# Editing an antibody Fv against a HicB family protein

The target is a HicB family protein from Desulforhabdus.

Target sequence: MFALYQPDGGIFGVGETIEAARADAAEWLDGGLDEANRAEISSPDRHDTGNKLYIRECTERLAAAIRKEAGTVVFDINDKGMLDLVEVID

Starting Fv, numbered sequentially along each chain: VH: QVQLVQSGAEVKKPGASVKVSCRASGYTITDYLSSWVRQAPGQGLEWMGWIFLFIGRTDYSQKLQGRVTMTTDTSTNTVYMELRTLQSDDTAVYYCARSNVPLSGNIRPHGLDVWGQGTTVTVSS VL: DVVMTQSPLSLPVTLGQPASISCRSSQSVLRNDEHNYLNWFQQGPGQSPRRLIYKASNRDSGVPDRFSGSGSGTDFTLKISRVEAEDVGVYYCMQNLKKPWTFGGGTKVEIK

The two are predicted to dock like this:
Amino acid sequence: MFALYQPDGGIFGVGETIEAARADAAEWLDGGLDEANRAEISSPDRHDTGNKLYIRECTERLAAAIRKEAGTVVFDINDKGMLDLVEVID
Amino acid sequence: QVQLVQSGAEVKKPGASVKVSCRASGYTITDYLSSWVRQAPGQGLEWMGWIFLFIGRTDYSQKLQGRVTMTTDTSTNTVYMELRTLQSDDTAVYYCARSNVPLSGNIRPHGLDVWGQGTTVTVSS
Amino acid sequence: DVVMTQSPLSLPVTLGQPASISCRSSQSVLRNDEHNYLNWFQQGPGQSPRRLIYKASNRDSGVPDRFSGSGSGTDFTLKISRVEAEDVGVYYCMQNLKKPWTFGGGTKVEIK
Repeated sequence: MFALYQPDGGIFGVGETIEAARADAAEWLDGGLDEANRAEISSPDRHDTGNKLYIRECTERLAAAIRKEAGTVVFDINDKGMLDLVEVID
Repeated sequence: QVQLVQSGAEVKKPGASVKVSCRASGYTITDYLSSWVRQAPGQGLEWMGWIFLFIGRTDYSQKLQGRVTMTTDTSTNTVYMELRTLQSDDTAVYYCARSNVPLSGNIRPHGLDVWGQGTTVTVSS
Repeated sequence: DVVMTQSPLSLPVTLGQPASISCRSSQSVLRNDEHNYLNWFQQGPGQSPRRLIYKASNRDSGVPDRFSGSGSGTDFTLKISRVEAEDVGVYYCMQNLKKPWTFGGGTKVEIK
């Protein structure tokens, strides 16, 4: 699974491929997602890098939590360098 | 209380521009998506676009692309909409509205939960 | 664009009686088989719109429980269980799943 995300924000789209994650976000976001395709690995640094969105591989459990829209989804990068679910806060 | 207060009515000639302000209170405009919606006399609602500072992006309806600009002033907690090259069919009440957006996890707006009082713009020769 | 079609266009009702408003979208507004991005608004005479319902069935805070939304995919209904005088105005559905965000043509509710 892949997620389109902002390091200091949240997840804007998820999908089985980079293209599917972009398409999920593109339903409501305008173009300008092209730069996000270059961020396959992001720094663990949470500093805002402007208005850019990044793509990173994510776990199935994180993607499922996002798709269900259950509560506030907390995520972080795991030991494998993937976005992973930490907690869902209701 | 959460409130949106818009600037007063305007009368313009064809070819002019109008800039409508929308001052927010009870929340910070950087944390919400702000939309503009217009309503011609006796007509329904037409979405014009949104601005979302949290991701630094705007999106405009294709009909208005090239004529509309949405901006903000964070020091006054105010959103602006400017419509250029006005025509008579731009006569309408212009509304600002916000969308609550989760700022962590799933980032998708939940529609237009708070609306301004509207600003009447009349375009006549 | 997703076309939103409302019916009826005009709905005269007797106070205390139920009202039902239909909204149909030209494309599904259901995301991930989970959530319908369909909203209902009320616009009273001379007033700005007020959101009543979001995600098809969730009432906003402060909206009376006589208002309820139902439906999924492309077919949606707003119901008022017992119409009150303050319920007059024009009701709009709106989808916010796909850009551009689009409104229905409106349903005018009047007391007979």

All structures and binding effects described here are computed predictions, not measurements.

## 1. VH Leu103Ile + Ser104Gly

VH Leu103Ile + Ser104Gly leaves predicted affinity about the same and is not kept. Both positions only graze the target around Gly9, Gly10, Thr72 and Val73, before and after, so their side chains probably contribute little.

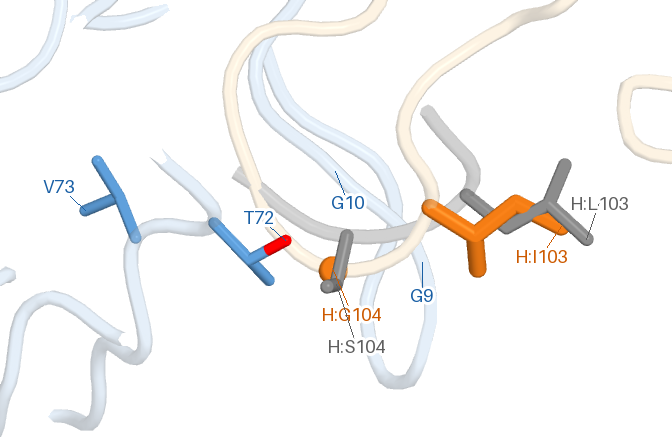
VH Leu103Ile + Ser104Gly (old side chains gray, new orange) with target Gly9, Gly10, Thr72 and Val73 (blue). Only one of the repeated predictions is pictured each time, with dashes for its possible hydrogen bonds; the discussion ignores those that don't recur across predictions.

## 2. VL His35Tyr + Tyr37Asp

With VL His35Tyr + Tyr37Asp, predicted affinity is lower, and the working design stands. Both original residues lie against target Glu69; VL Tyr37 hydrogen-bonds to it, and VL His35 to the target Lys68 backbone. The candidate cannot be placed reliably, though an aspartate near Glu69 would plausibly be repelled.

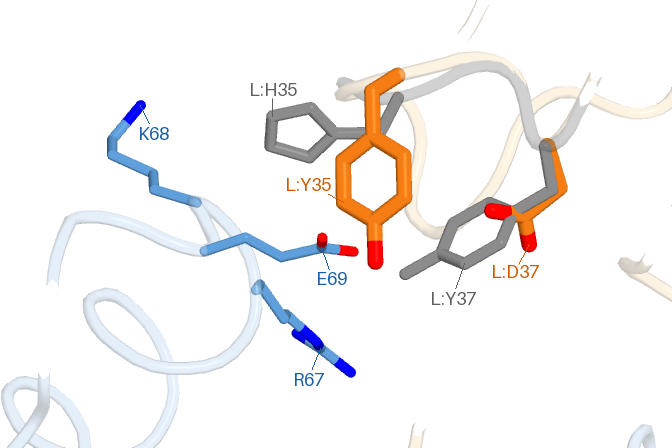
VL His35Tyr + Tyr37Asp, overlaid on the earlier pose, with target Arg67, Lys68 and Glu69.

## 3. VH Gly56Arg + Arg57Ser

VH Gly56Arg + Arg57Ser is predicted to be harmful and is dropped. Originally, VH Gly56 brushes target Asn51 and VH Arg57 rests on target Leu53. The new pose is uncertain, so crowding at one position cannot be distinguished from lost packing at the other.

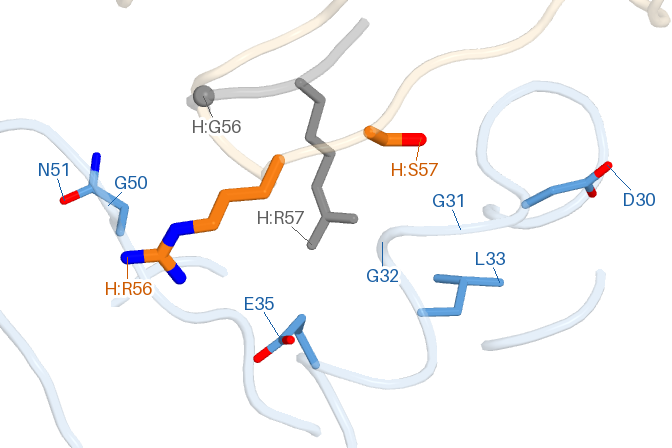
VH Gly56Arg + Arg57Ser with target Asp30 to Leu33 and Asn51.

## 4. VL Arg31Gln

VL Arg31Gln gives a predicted loss and is set aside. The arginine forms salt bridges with target Asp24 and Glu69. No dependable pose emerges for the candidate, but neutral glutamine cannot replace that charge pairing, which likely explains the result.

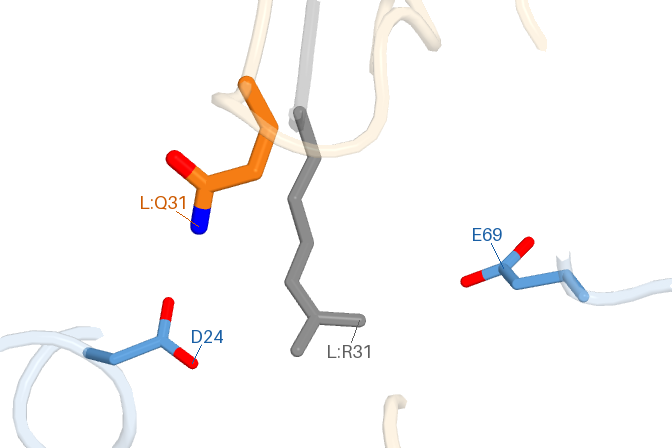
VL Arg31Gln with target Asp24 and Glu69.

## 5. VH Pro102Asn

VH Pro102Asn is predicted to be harmless but no better, and is not adopted. Proline has no stable target contact, whereas asparagine hydrogen-bonds to the target Gly71 backbone. Meanwhile VH Arg108 loses its bond to the target Asp24 backbone, and the two changes may cancel.

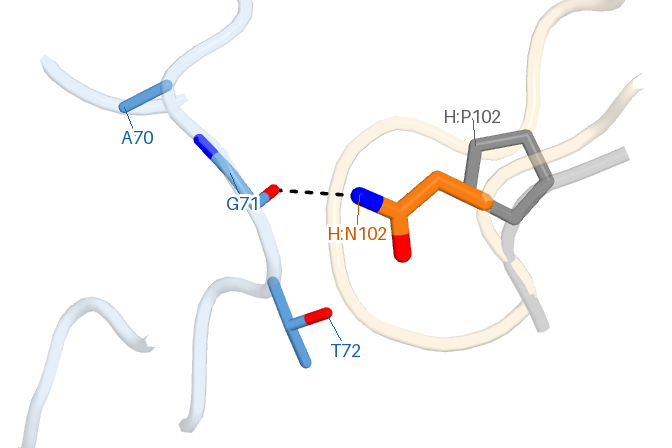
VH Pro102Asn with target Ala70, Gly71 and Thr72.

## 6. VH Phe52Leu + Gly56Asp

Predicted affinity is essentially unchanged by VH Phe52Leu + Gly56Asp, so the working design stays. Leucine meets target Trp28 as phenylalanine does, suggesting that an aromatic ring is optional here. Aspartate, like glycine, only skims target Asn51.

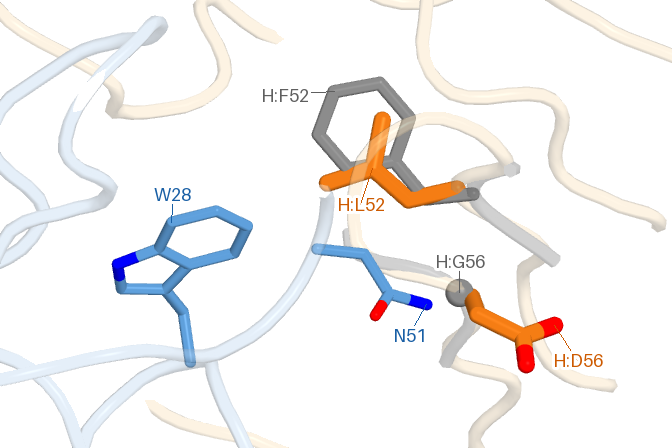
VH Phe52Leu + Gly56Asp with target Trp28 and Asn51.

## 7. VH Ile55Tyr + Asn106Lys

The candidate carrying VH Ile55Tyr + Asn106Lys is predicted to bind more weakly and is discarded. VH Ile55 originally contacts target Phe12, and VH Asn106 sits against target Ile66 and Glu69. Both replacements are larger and may fit poorly, but the pose is unreliable and neither edit is isolated.

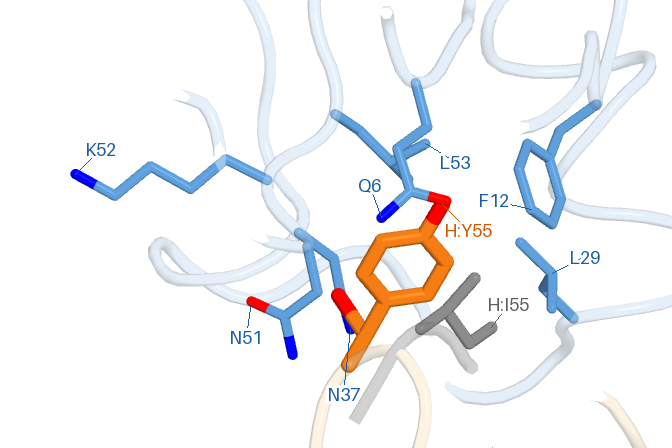
VH Ile55Tyr with target residues including Phe12, Leu29 and Leu53.

## 8. VH Asp59His

With VH Asp59His, predicted affinity is higher, and the edit enters the working design. The aspartate puts a negative charge close to target Asp30, while histidine lies against that loop residue and hydrogen-bonds to it. Exchanging repulsion for a favorable contact probably accounts for the improvement. VL Lys98 and Lys99 also gain packing against target Glu27, and Lys99 bonds to the target Ala26 backbone.

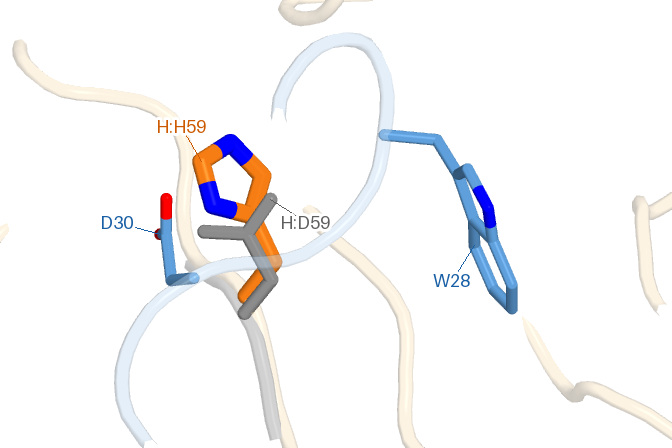
VH Asp59His with target Trp28 and Asp30.

## 9. VH Pro109Leu

VH Pro109Leu causes a large predicted loss and is not kept. The proline rests against target Trp28, a helix residue, and the candidate has no trustworthy pose. Proline's compact ring may both fit the tryptophan and hold CDR-H3 in shape.

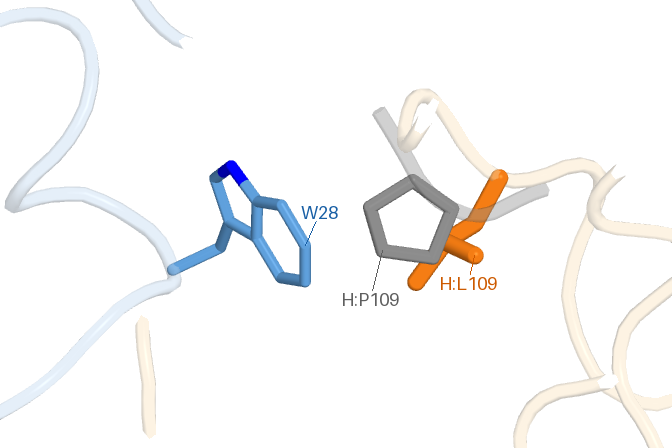
VH Pro109Leu, overlaid on the earlier pose, with target Trp28.

## 10. VL Asn32Glu

VL Asn32Glu lowers predicted affinity and is left out. The asparagine lies against target Arg67, so glutamate might seem a natural charge partner. However, the candidate's placement is uncertain, and the contacts do not explain the result.

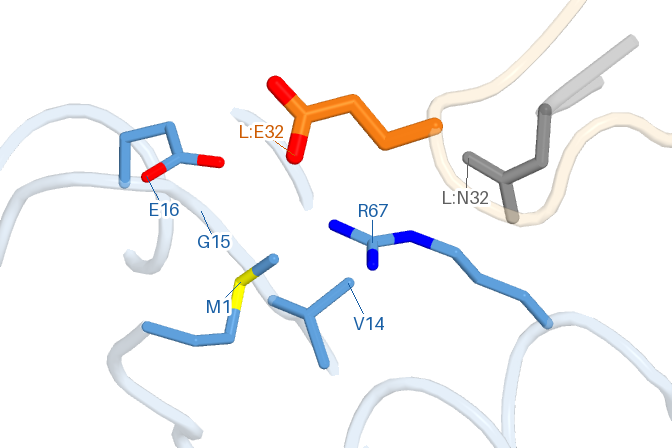
VL Asn32Glu with target residues including Val14, Glu16 and Arg67.

## 11. VH Asn106Ser + Ile107Val

VH Asn106Ser + Ile107Val is predicted to be helpful, and both edits are carried forward. Serine keeps the contact with target Ile66 but not that with Glu69. Valine preserves the packing against target Gly10, Ile11, Phe12 and Trp28, along with the backbone hydrogen bond to Ile11. No new contact explains the result; smaller side chains may let CDR-H3 settle more easily along the target strand.

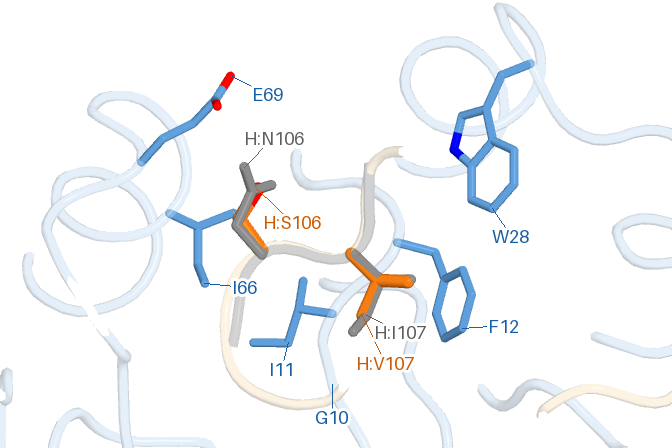
VH Asn106Ser + Ile107Val with target Gly10 to Phe12, Trp28, Ile66 and Glu69.

## 12. VH Leu103Trp + Ser106Pro

Predicted affinity is far lower with VH Leu103Trp + Ser106Pro, and neither edit is retained. In the working design, VH Leu103 makes a backbone hydrogen bond with target Gly10. Tryptophan instead lies over Gly9 and Gly10, while proline touches target Ile66 and Glu69. VH Gly105 loses its backbone bonds to target Ile11 and Val73. Added bulk, proline's restricted backbone or both may disrupt the loop's pairing with these strands.

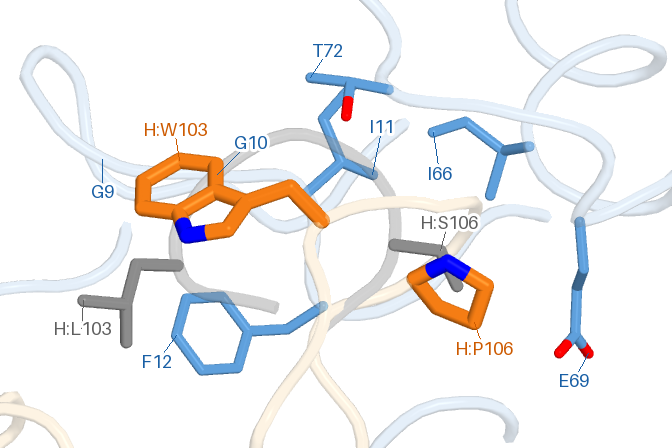
VH Leu103Trp + Ser106Pro, with the old binder overlaid on the new pose, near target Gly9 to Phe12, Ile66 and Glu69.

## 13. VL Arg31His

VL Arg31His is predicted to be very harmful and is rejected. The salt bridges to target Asp24 and Glu69 disappear, and histidine only brushes Asp24 and Glu27. VH Gly105 also loses its backbone bonds to target Ile11 and Val73. Like glutamine, histidine probably lacks the reach and positive charge this site needs.

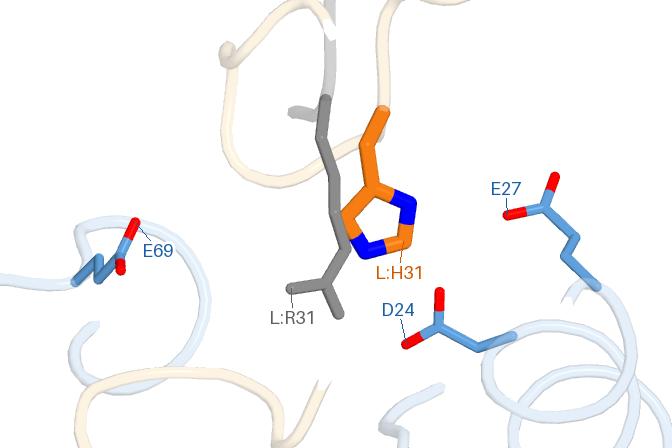
VL Arg31His with target Asp24, Glu27 and Glu69.

## 14. VH Phe54Asp + VL Asn32Trp

VH Phe54Asp + VL Asn32Trp produces a large predicted loss, leaving the working design as it is. Aspartate gives up phenylalanine's contacts with target Gln6 and Gly9. Tryptophan spreads across target Met1, Val14, Ala63, Ile66 and Arg67, but lacks asparagine's bond to the Arg67 backbone. Nearby, VL Arg31 loses its salt bridge to target Glu69, and VL Asp33 approaches that like charge. The extra packing may displace CDR-L1, although either edit could be responsible for the outcome.

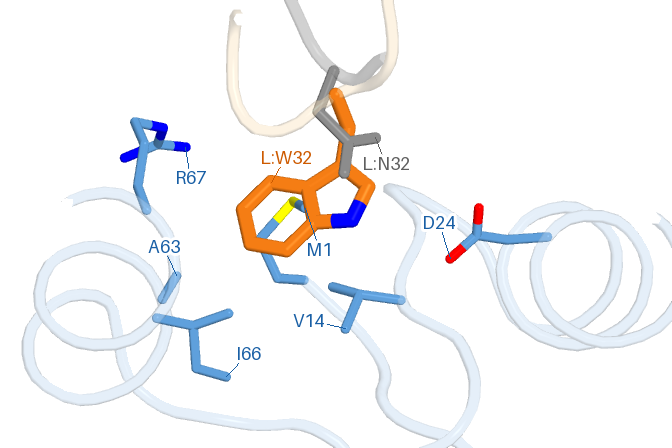
VL Asn32Trp, with the old binder overlaid on the new pose, near target Met1, Val14, Ala63, Ile66 and Arg67.

## 15. VH Ile55Leu + Pro102Asn

With VH Ile55Leu + Pro102Asn, the candidate is predicted to bind more tightly and becomes the working design. Leucine keeps the contact with target Phe12 and also reaches Leu29, while asparagine again bonds to the target Gly71 backbone. VH Arg57 gains a bond to the target Gly31 backbone, and VH Ser104 replaces Gly105 in pairing with target Val73. Pro102Asn alone makes little difference in candidate 5, which hints at a role for leucine, but the background differs and the credit stays with the pair.

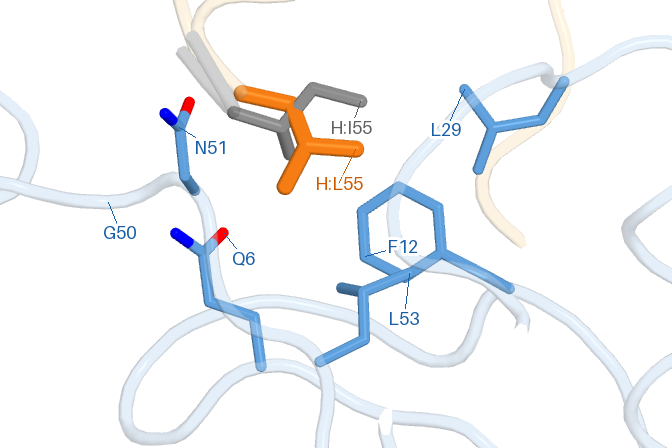
VH Ile55Leu with target residues including Phe12, Leu29 and Leu53.

## The final design and what the target favors

The best design overall is candidate 15, carrying VH Ile55Leu + Asp59His + Pro102Asn + Asn106Ser + Ile107Val with VL unchanged. Its predicted affinity is far higher than that of the starting Fv, and its interface is modelled with moderate confidence.

Final Fv: VH: QVQLVQSGAEVKKPGASVKVSCRASGYTITDYLSSWVRQAPGQGLEWMGWIFLFLGRTHYSQKLQGRVTMTTDTSTNTVYMELRTLQSDDTAVYYCARSNVNLSGSVRPHGLDVWGQGTTVTVSS VL: DVVMTQSPLSLPVTLGQPASISCRSSQSVLRNDEHNYLNWFQQGPGQSPRRLIYKASNRDSGVPDRFSGSGSGTDFTLKISRVEAEDVGVYYCMQNLKKPWTFGGGTKVEIK

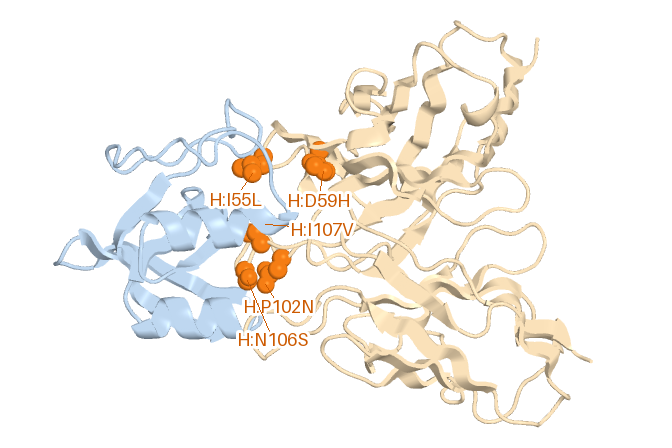
The final complex, with the target pale blue, the binder pale orange and side chains that differ from the start as orange spheres.

The predictions favor a CDR-H3 whose backbone, at VH 103 to 105 and 107, pairs with target Gly10, Ile11 and Val73. Small residues suit this stretch, as with VH Ser106 and Val107 together. Target Phe12, Trp28 and Leu29 call for hydrophobic partners: VH Trp50, phenylalanine or leucine at VH 52, VH Leu55 and especially VH Pro109.

The target's acidic residues favor positive charges or hydrogen-bond donors. VL Arg31 spans Asp24 and Glu69, with VL Tyr37 and Lys55 also engaging Glu69. VH Arg108 pairs with Glu27, while VH His59 and VL Lys99 meet Asp30.

The predictions argue against replacing VL Arg31 or VH Pro109, and against acidic residues at VH 59 or VL 32. Less certainly, because the evidence comes from paired edits, they disfavor aspartate at VL 37 or VH 54, and bulky or rigid residues that add packing at the expense of backbone hydrogen bonds and salt bridges.